Tuning a minibinder against a sponge thioredoxin

The target is thioredoxin from the sponge Amphimedon queenslandica, a member of a family of small proteins that reduce disulfide bonds. The site is a largely nonpolar patch that takes in part of the active-site motif, neighboring loops and the side of a helix.

Target sequence: MFITARRDEYDIKDDADFKKRVLENKKPVVVDFHAVWCGPCRDLAPKLSKIVNSRDNKVDLAKVNIDHHQELAVNYGVAAVPTVMLMKDGKMITSFLGLISDKEIEDFVPKE

Starting binder, 84 residues: DDEEEFERRFFRAFQRLRDRIFRIARRRGKLKRAIRFFWRFQRKAYAFLDRYLEDGDDEEEFFEEFEDFLEEHFEEFLDEIVDN

In silico complex, binder last:
């Protein structure tokens, strides 16, 4: 069985990629700022992925490794990981830092 | 549960230190340097946490030591970012 790559979840490659896939996206985008040295980030990622997948392609999940995209993270004021931002129409709507409950994540991620 | 409560307390301490650091750094025009400083700090803090979880010390002893760690790194921030 082959698993097709998801179009609603992606790793950001560079600033141009972030502009195209996040800032210019017509859909809301959940942006997950993370790092490999961040244990809580690894706990959060599958929870976000599951919930975004349940939205039937109405919401994207963009993953940003802060060690690989330092200027981007700095420009958005990401001082700590995990930081998750909800982006809509090129603007940050809300965010959270650290781990929150499954219910809070469900409420954070748009349904439409 | 107890594990979620511990993690929330741990992240609240981060938020308090971050807010103190950024308030100072923003006034001094050094916000980008403060962010990079805080990344190095957080990397150490997660290593500190990993050692605590491995050793099994009680929660209050951990947070007493963690408060000392936070204060030491706030002093480092002042020395590195503000005083230089």
């Amino acid at each position: 069985m082959f698993i097709t790559a998801r179009r609603d979840e992606y790793d950001i490659k560079d600033d141009a990629d972030f502009k195209k896939r996040v800032l210019e996206n017509k859909k809301p985008v959940v942006v997950d700022f993370h790092a490999v040295w961040c244990g809580p980030c690894r706990d959060l990622a599958p929870k976000l992925s599951k919930i975004v997948n349940s939205r039937d392609n109405k919401v994207d999940l963009a993953k940003v490794n802060i060690d690989h995209h330092q200027e981007l993270a700095v420009n958005y004021g990401v001082a700590a990981v995990p930081t998750v931002m909800l982006m809509k129409d090129g603007k940050m709507i809300t965010s959270f830092l650290g781990l929150i409950s499954d219910k809070e994540i469900e409420d954070f991620v748009p349904k439409e | 549960d107890d594990e979620e409560e511990f993690e929330r307390r741990f992240f609240r301490a981060f938020q308090r230190l971050r807010d103190r650091i950024f308030r100072i750094a923003r006034r001094r025009g050094k916000l980008k340097r403060a962010i990079r400083f805080f990344w190095r700090f957080q990397r150490k803090a997660y290593a500190f946490l990993d050692r605590y979880l491995e050793d099994g010390d009680d929660e209050e002893e951990f947070f007493e030591e963690f408060e000392d760690f936070l204060e030491e790194h706030f002093e480092e921030f002042l020395d590195e970012i503000v005083d230089n």

The binder's first helix meets target P40, A79, P82, L97 and G98, while its second runs from target V74, across the V78 to V81 loop, to W37. Every structure and binding effect described here is calculated, with nothing measured at the bench. All mutations are in the binder, and each mutant is compared with the parent, the best design up to that point.

1. Q: In the first helix, F11 rests on target P40, P82 and G98; in the second, R43 lies against target W37. Does binding get better or worse with F11M and R43E?

A: Most likely neither, the prediction says. M11 has no lasting contact and binder R18 leaves target A79, while E43 still touches W37. The pair seems to spare the essential contacts, and the parent stays.

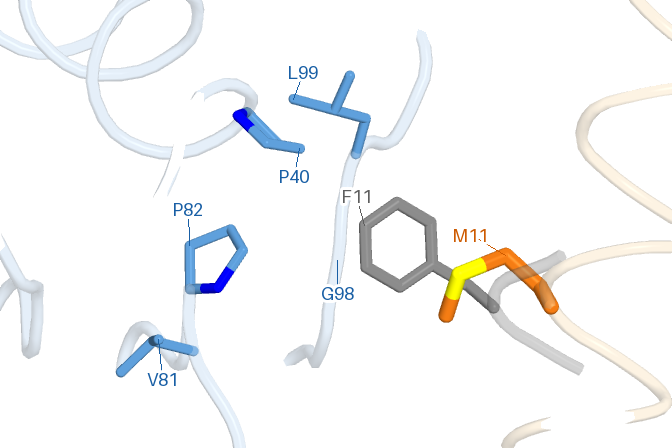
F11M near target P40, P82 and G98, with the old side chain in gray, the new one in orange and target residues in blue. These views use one predicted model apiece and draw its polar contacts as dashes; only those that persist from model to model count as bonds in the text.

2. Q: F22, in the first helix, leans on target A79. What is the impact of F22A on binding strength?

A: Predicted strength is essentially unaffected. Alanine no longer reaches the target, but several other binder residues cover A79, which may make the ring dispensable.

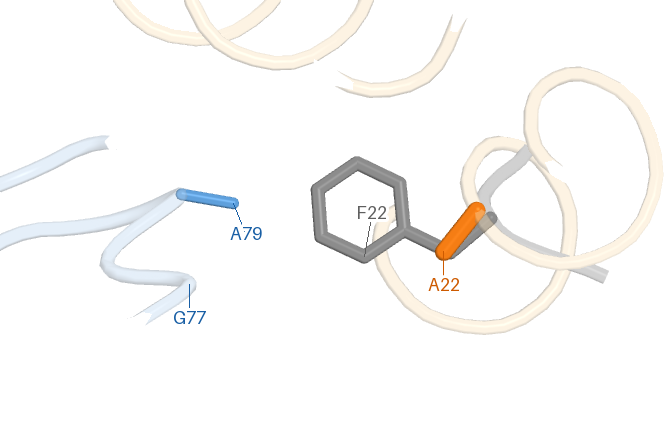
F22A beside target G77 and A79.

3. Q: One turn earlier, R18 also touches target A79. If we introduce R18A, should we expect the binder to improve?

A: No, expect no meaningful change. A18 makes no stable contact, and binder F11 slips off target P82. Both contacts appear to contribute little here.

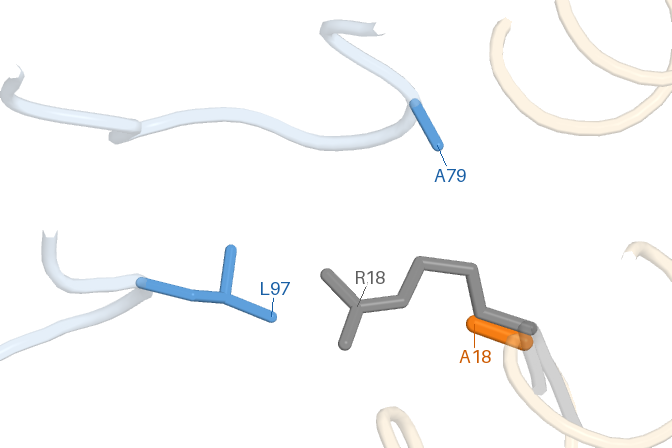
R18A with target A79 and L97.

4. Q: In the second helix, F38 covers target A79 and A80. Y46 nestles against target W37, C38 and P40 and hydrogen bonds to the V81 backbone. Do F38Y and Y46T give better affinity than the parent has?

A: No, predicted affinity is far poorer. The model cannot place this mutant reliably, so there are no new contacts to read. Threonine is probably too short to replace tyrosine, but the extra hydroxyl at 38 could also be responsible.

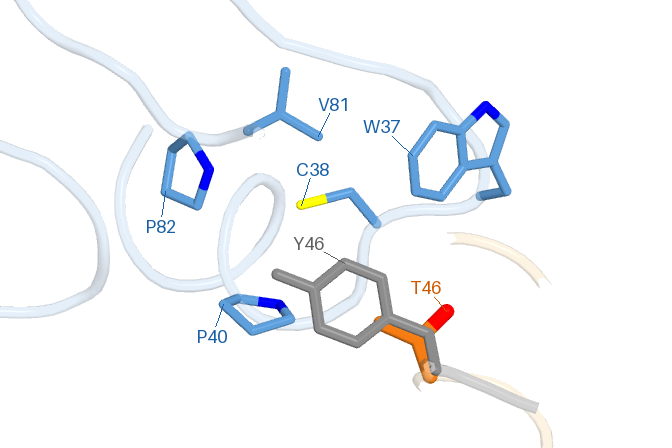
Y46T with target W37, C38, P40 and V81.

5. Q: R43 and Y46 both touch target W37, with Y46 also reaching C38, P40 and V81. Which bin do R43Q and Y46R together belong in: stronger binder, weaker binder or no change?

A: A much weaker binder, as modelled, with no trustworthy bound arrangement. Position 43 accepted glutamate earlier, so suspicion falls on putting a flexible, charged arginine in place of the ring, though this pair cannot prove it.

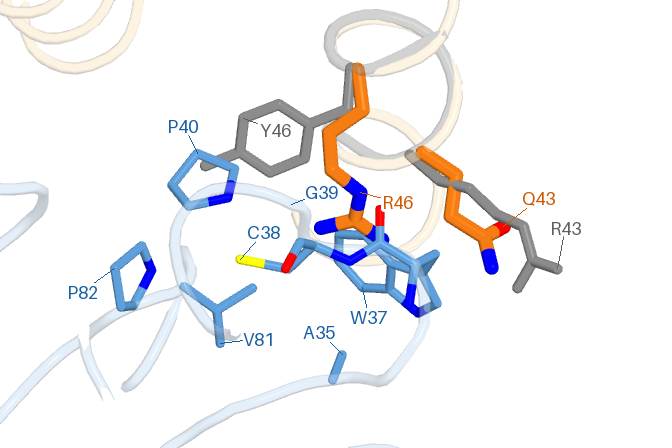
Y46R and R43Q, overlaid on the parent's pose, near target W37, C38, P40 and V81.

6. Q: Q15, in the first helix, sits against target L97. Does binding get better or worse with Q15R?

A: Better, most likely, according to the model. R15 keeps that packing and adds a hydrogen bond to the L97 backbone, while binder W39 gains one to the backbone of target A79. A long, positively charged side chain may suit this spot, where it can lie along leucine and approach a backbone carbonyl. Q15R is carried forward.

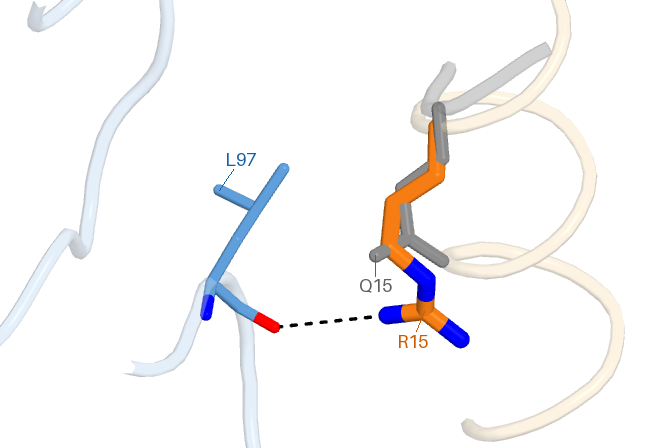
Q15R next to target L97.

7. Q: I35, in the second helix, fits against target V74, G77 and A79. How does I35D affect binding strength?

A: Predicted strength drops sharply, and no dependable complex emerges. Aspartate likely pays heavily for shedding water against a nonpolar patch that offers no compensating charge.

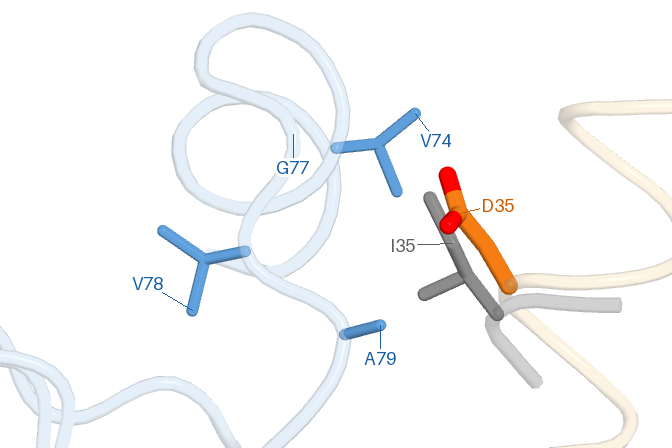
I35D among target V74, G77, V78 and A79.

8. Q: Binder D79 lies in the third helix and has no regular contact with the target. Should we expect D79E to improve things?

A: No, expect much the same binding. Glutamate keeps the charge and likewise stays off the interface.

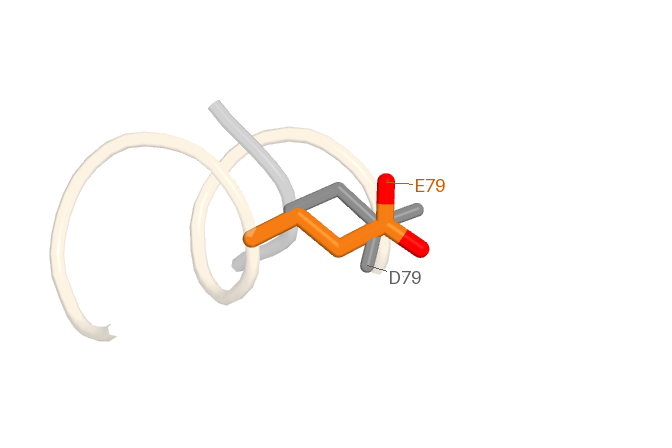
D79E, with no target residue near enough to draw.

9. Q: In the second helix, W39 spreads over target I66, Q70, A73, V74 and A79 and hydrogen bonds to the V78 and A79 backbone. L49 only grazes target P40. Do W39I and L49V give better affinity than the parent has?

A: No, computed affinity is about equal. I39 retains I66, Q70 and A79 but gives up the rest, hydrogen bonds included. V49 is out of reach, and binder R18 loses target A79. A branched hydrophobe may fill enough of the space, although the second mutation could mask a cost.

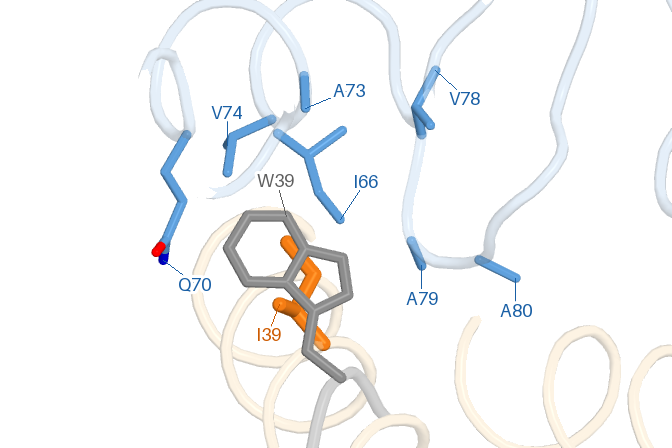
W39I facing target I66, Q70, A73, V74 and A79.

10. Q: F38 lies over target A79 and A80. Is F38W a stronger binder, a weaker binder or no change?

A: A much weaker binder, by prediction. W38 keeps both contacts and even hydrogen bonds to the A79 backbone. However, binder I35 loses target A79, and binder W39 loses its bond to target V78. The larger ring probably crowds its neighbors away from the loop.

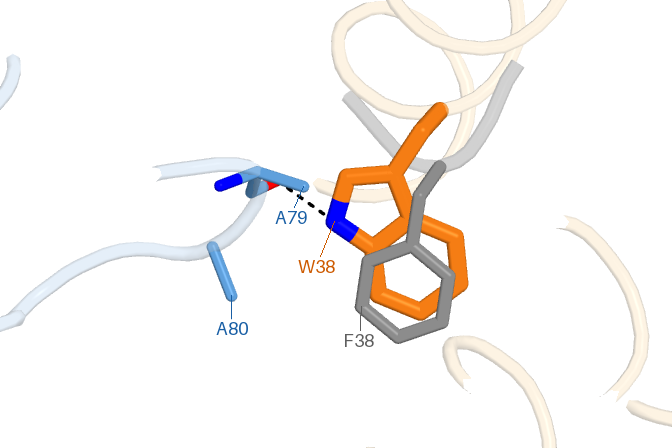
F38W over target A79 and A80.

11. Q: F37 is in the second helix but has no persistent target contact. With F37A, is the binder's hold on the target likely to tighten or loosen?

A: It most likely tightens, going by the prediction. A37 does not touch the target either, yet binder R36 gains packing on target V74 and binder Q42 on target V81, while binder R43 loses a salt bridge to target D67. The effect looks indirect: small, helix-friendly alanine may let this helix settle differently. F37A joins Q15R in the parent.

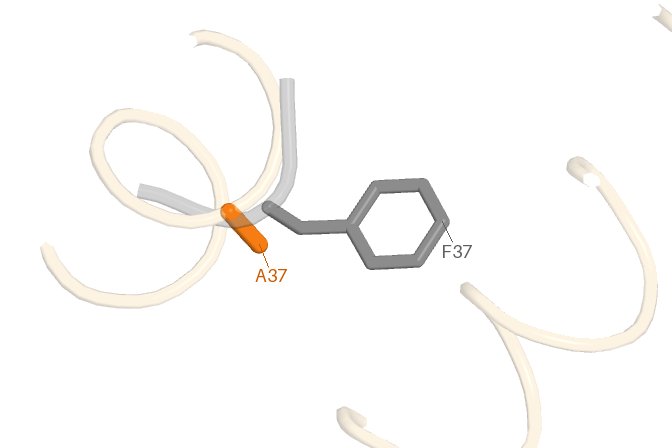
F37A, with no target residue close enough to show.

12. Q: Q42, in the second helix, touches target W37, A80 and V81 and hydrogen bonds to the V81 backbone. What does Q42L do to binding strength?

A: Predicted strength decreases. Leucine keeps W37 and A80 but loses V81 altogether, and binder F38 comes off target A80. Even on a greasy surface, exposed backbone probably benefits from a polar partner, which leucine cannot be.

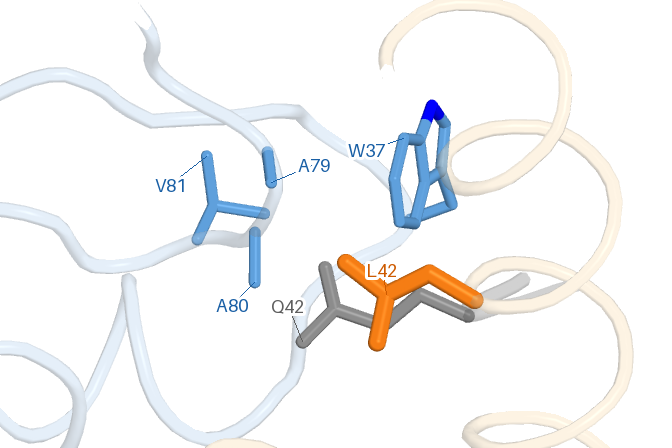
Q42L beside target W37, A80 and V81.

13. Q: Y46 engages target W37, C38, P40 and the V81 backbone. If we introduce Y46D alone, should we expect improvement?

A: No, expect a steep decline. D46 holds on to W37 only. Binder F11 also loses a contact with target L99, and binder E7 ends up near the similarly negative target D43. With position 46 now isolated, the tyrosine's ring and hydrogen bond look important, which fits the threonine and arginine mutants too.

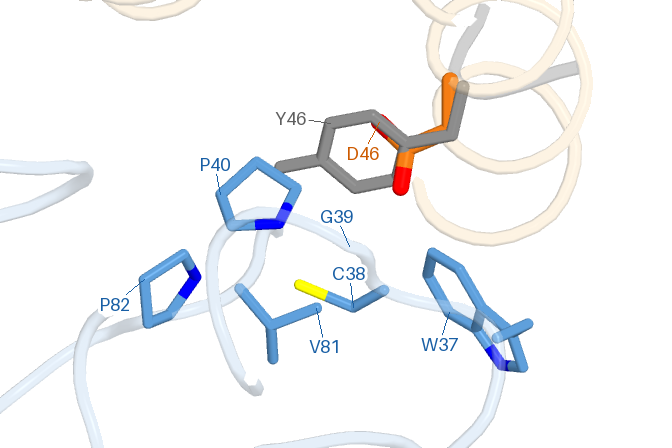
Y46D near target W37, C38, P40 and V81.

14. Q: E60, in the third helix, has no stable contact with the target. Does E60L give better affinity than the parent has?

A: No, modelled affinity is about equal. Leucine finds no target partner either, so its added hydrophobicity presumably goes unused.

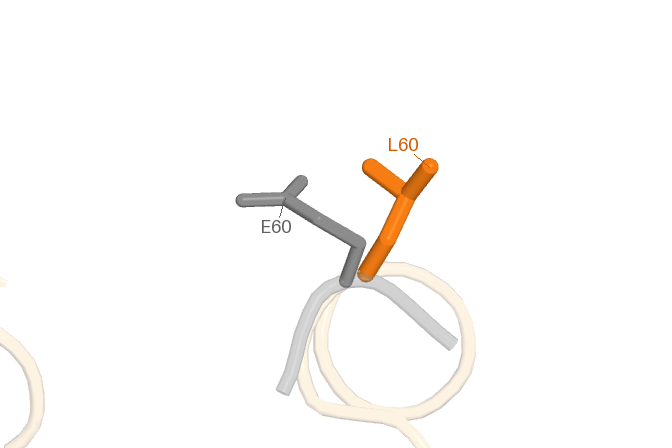
E60L, with no target residue in drawing range.

15. Q: In the current parent, W39 contacts target I66, Q70, A73, V74 and A79 and bonds to the V78 backbone. Where does W39Y fall: stronger, weaker or no change?

A: Weaker, the calculation says. Y39 keeps the V78 bond but loses A73 and V74. Binder Q42 gains a bond to the backbone of target A79 and loses its packing on target V81. Isoleucine gave up the same two contacts without evident harm, albeit in an earlier parent and alongside L49V, so the contacts do not fully explain this result.

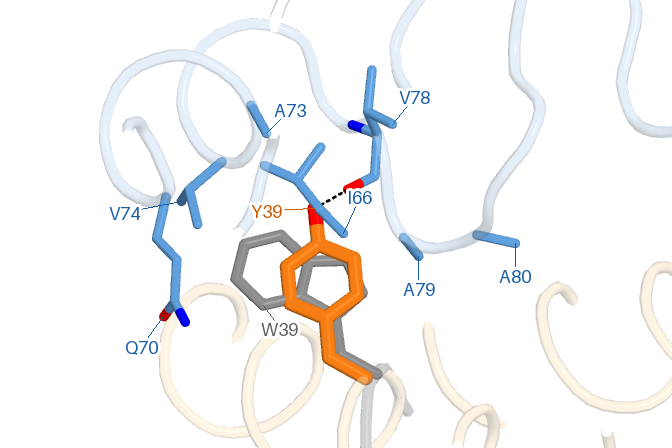
W39Y facing target I66, Q70, V78 and A79.

16. Q: Binder V82, near the end of the third helix, forms no lasting target contact. Is binding better or worse with V82E?

A: Most likely neither, as computed. The new charge also stays clear of the target, which probably explains the indifference.

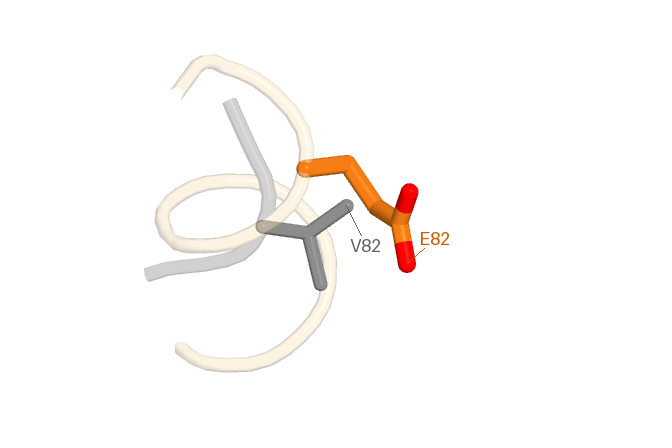
V82E, with no target residue nearby to draw.

17. Q: R15 lies along target L97 and hydrogen bonds to its backbone. What is the impact of R15K?

A: Predicted binding strength is about unchanged. Lysine keeps the packing without the hydrogen bond. That suggests arginine's advantage over glutamine owes more to length or positive charge than to that bond. The parent keeps R15.

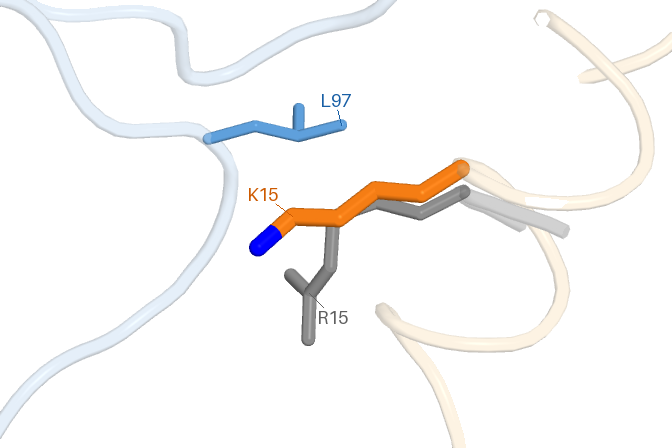
R15K next to target L97.

18. Q: F22, in the first helix, touches target A79, while R33, in the second, has no consistent target contact. Should we expect F22L and R33E to improve the binder?

A: Yes, improvement is expected. L22 maintains the A79 contact, E33 stays off the target, and binder R18 gains packing on target L97. Leucine may seat the first helix better, or glutamate may ease repulsion in an arginine-rich stretch of the binder. Neither mutation is tested alone, so neither gets the credit, and both are kept.

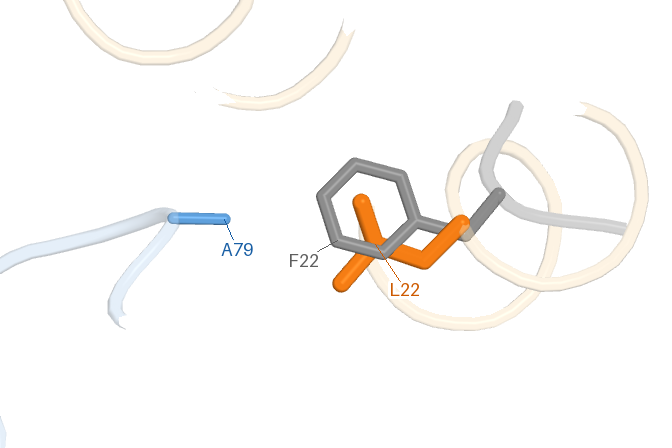
F22L beside target A79.

The best design overall carries Q15R, F22L, R33E and F37A. It is predicted to bind far better than the starting design, and its interface is modelled with confidence.

Final sequence: DDEEEFERRFFRAFRRLRDRILRIARRRGKLKEAIRAFWRFQRKAYAFLDRYLEDGDDEEEFFEEFEDFLEEHFEEFLDEIVDN

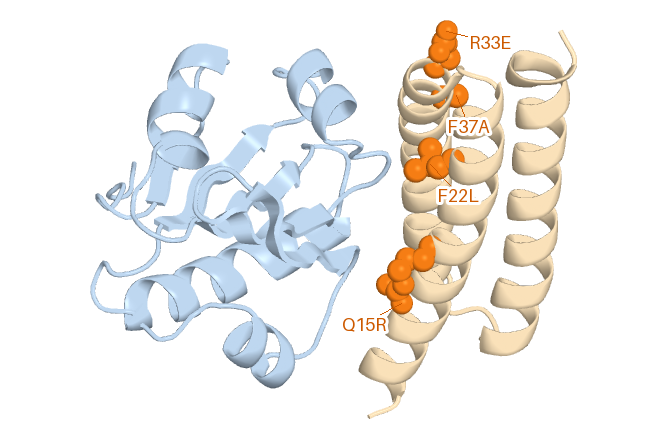
The whole final complex, with the target in pale blue, the binder in pale orange and side chains that differ from the start as orange spheres.

So what does this thioredoxin want? The predictions favor an interface carried by the binder's second helix: hydrophobic I35 on target V74, G77 and A79, F38 on target A79 and A80, polar Q42 bonded to the backbone of target V81, and Y46 reaching that same backbone while covering target W37, C38 and P40. Tryptophan suits binder position 39, although isoleucine is tolerated in one double mutant.

Around that core, the predictions favor a long, positive side chain at binder position 15, against target L97, along with alanine at 37 and the pairing of L22 with E33. Binder positions 11, 18 and 43 and the third-helix positions tested look forgiving. The changes to avoid, by these predictions, are aspartate at 35 or 46, extra bulk at 38, tyrosine at 39 and a nonpolar substitute at 42.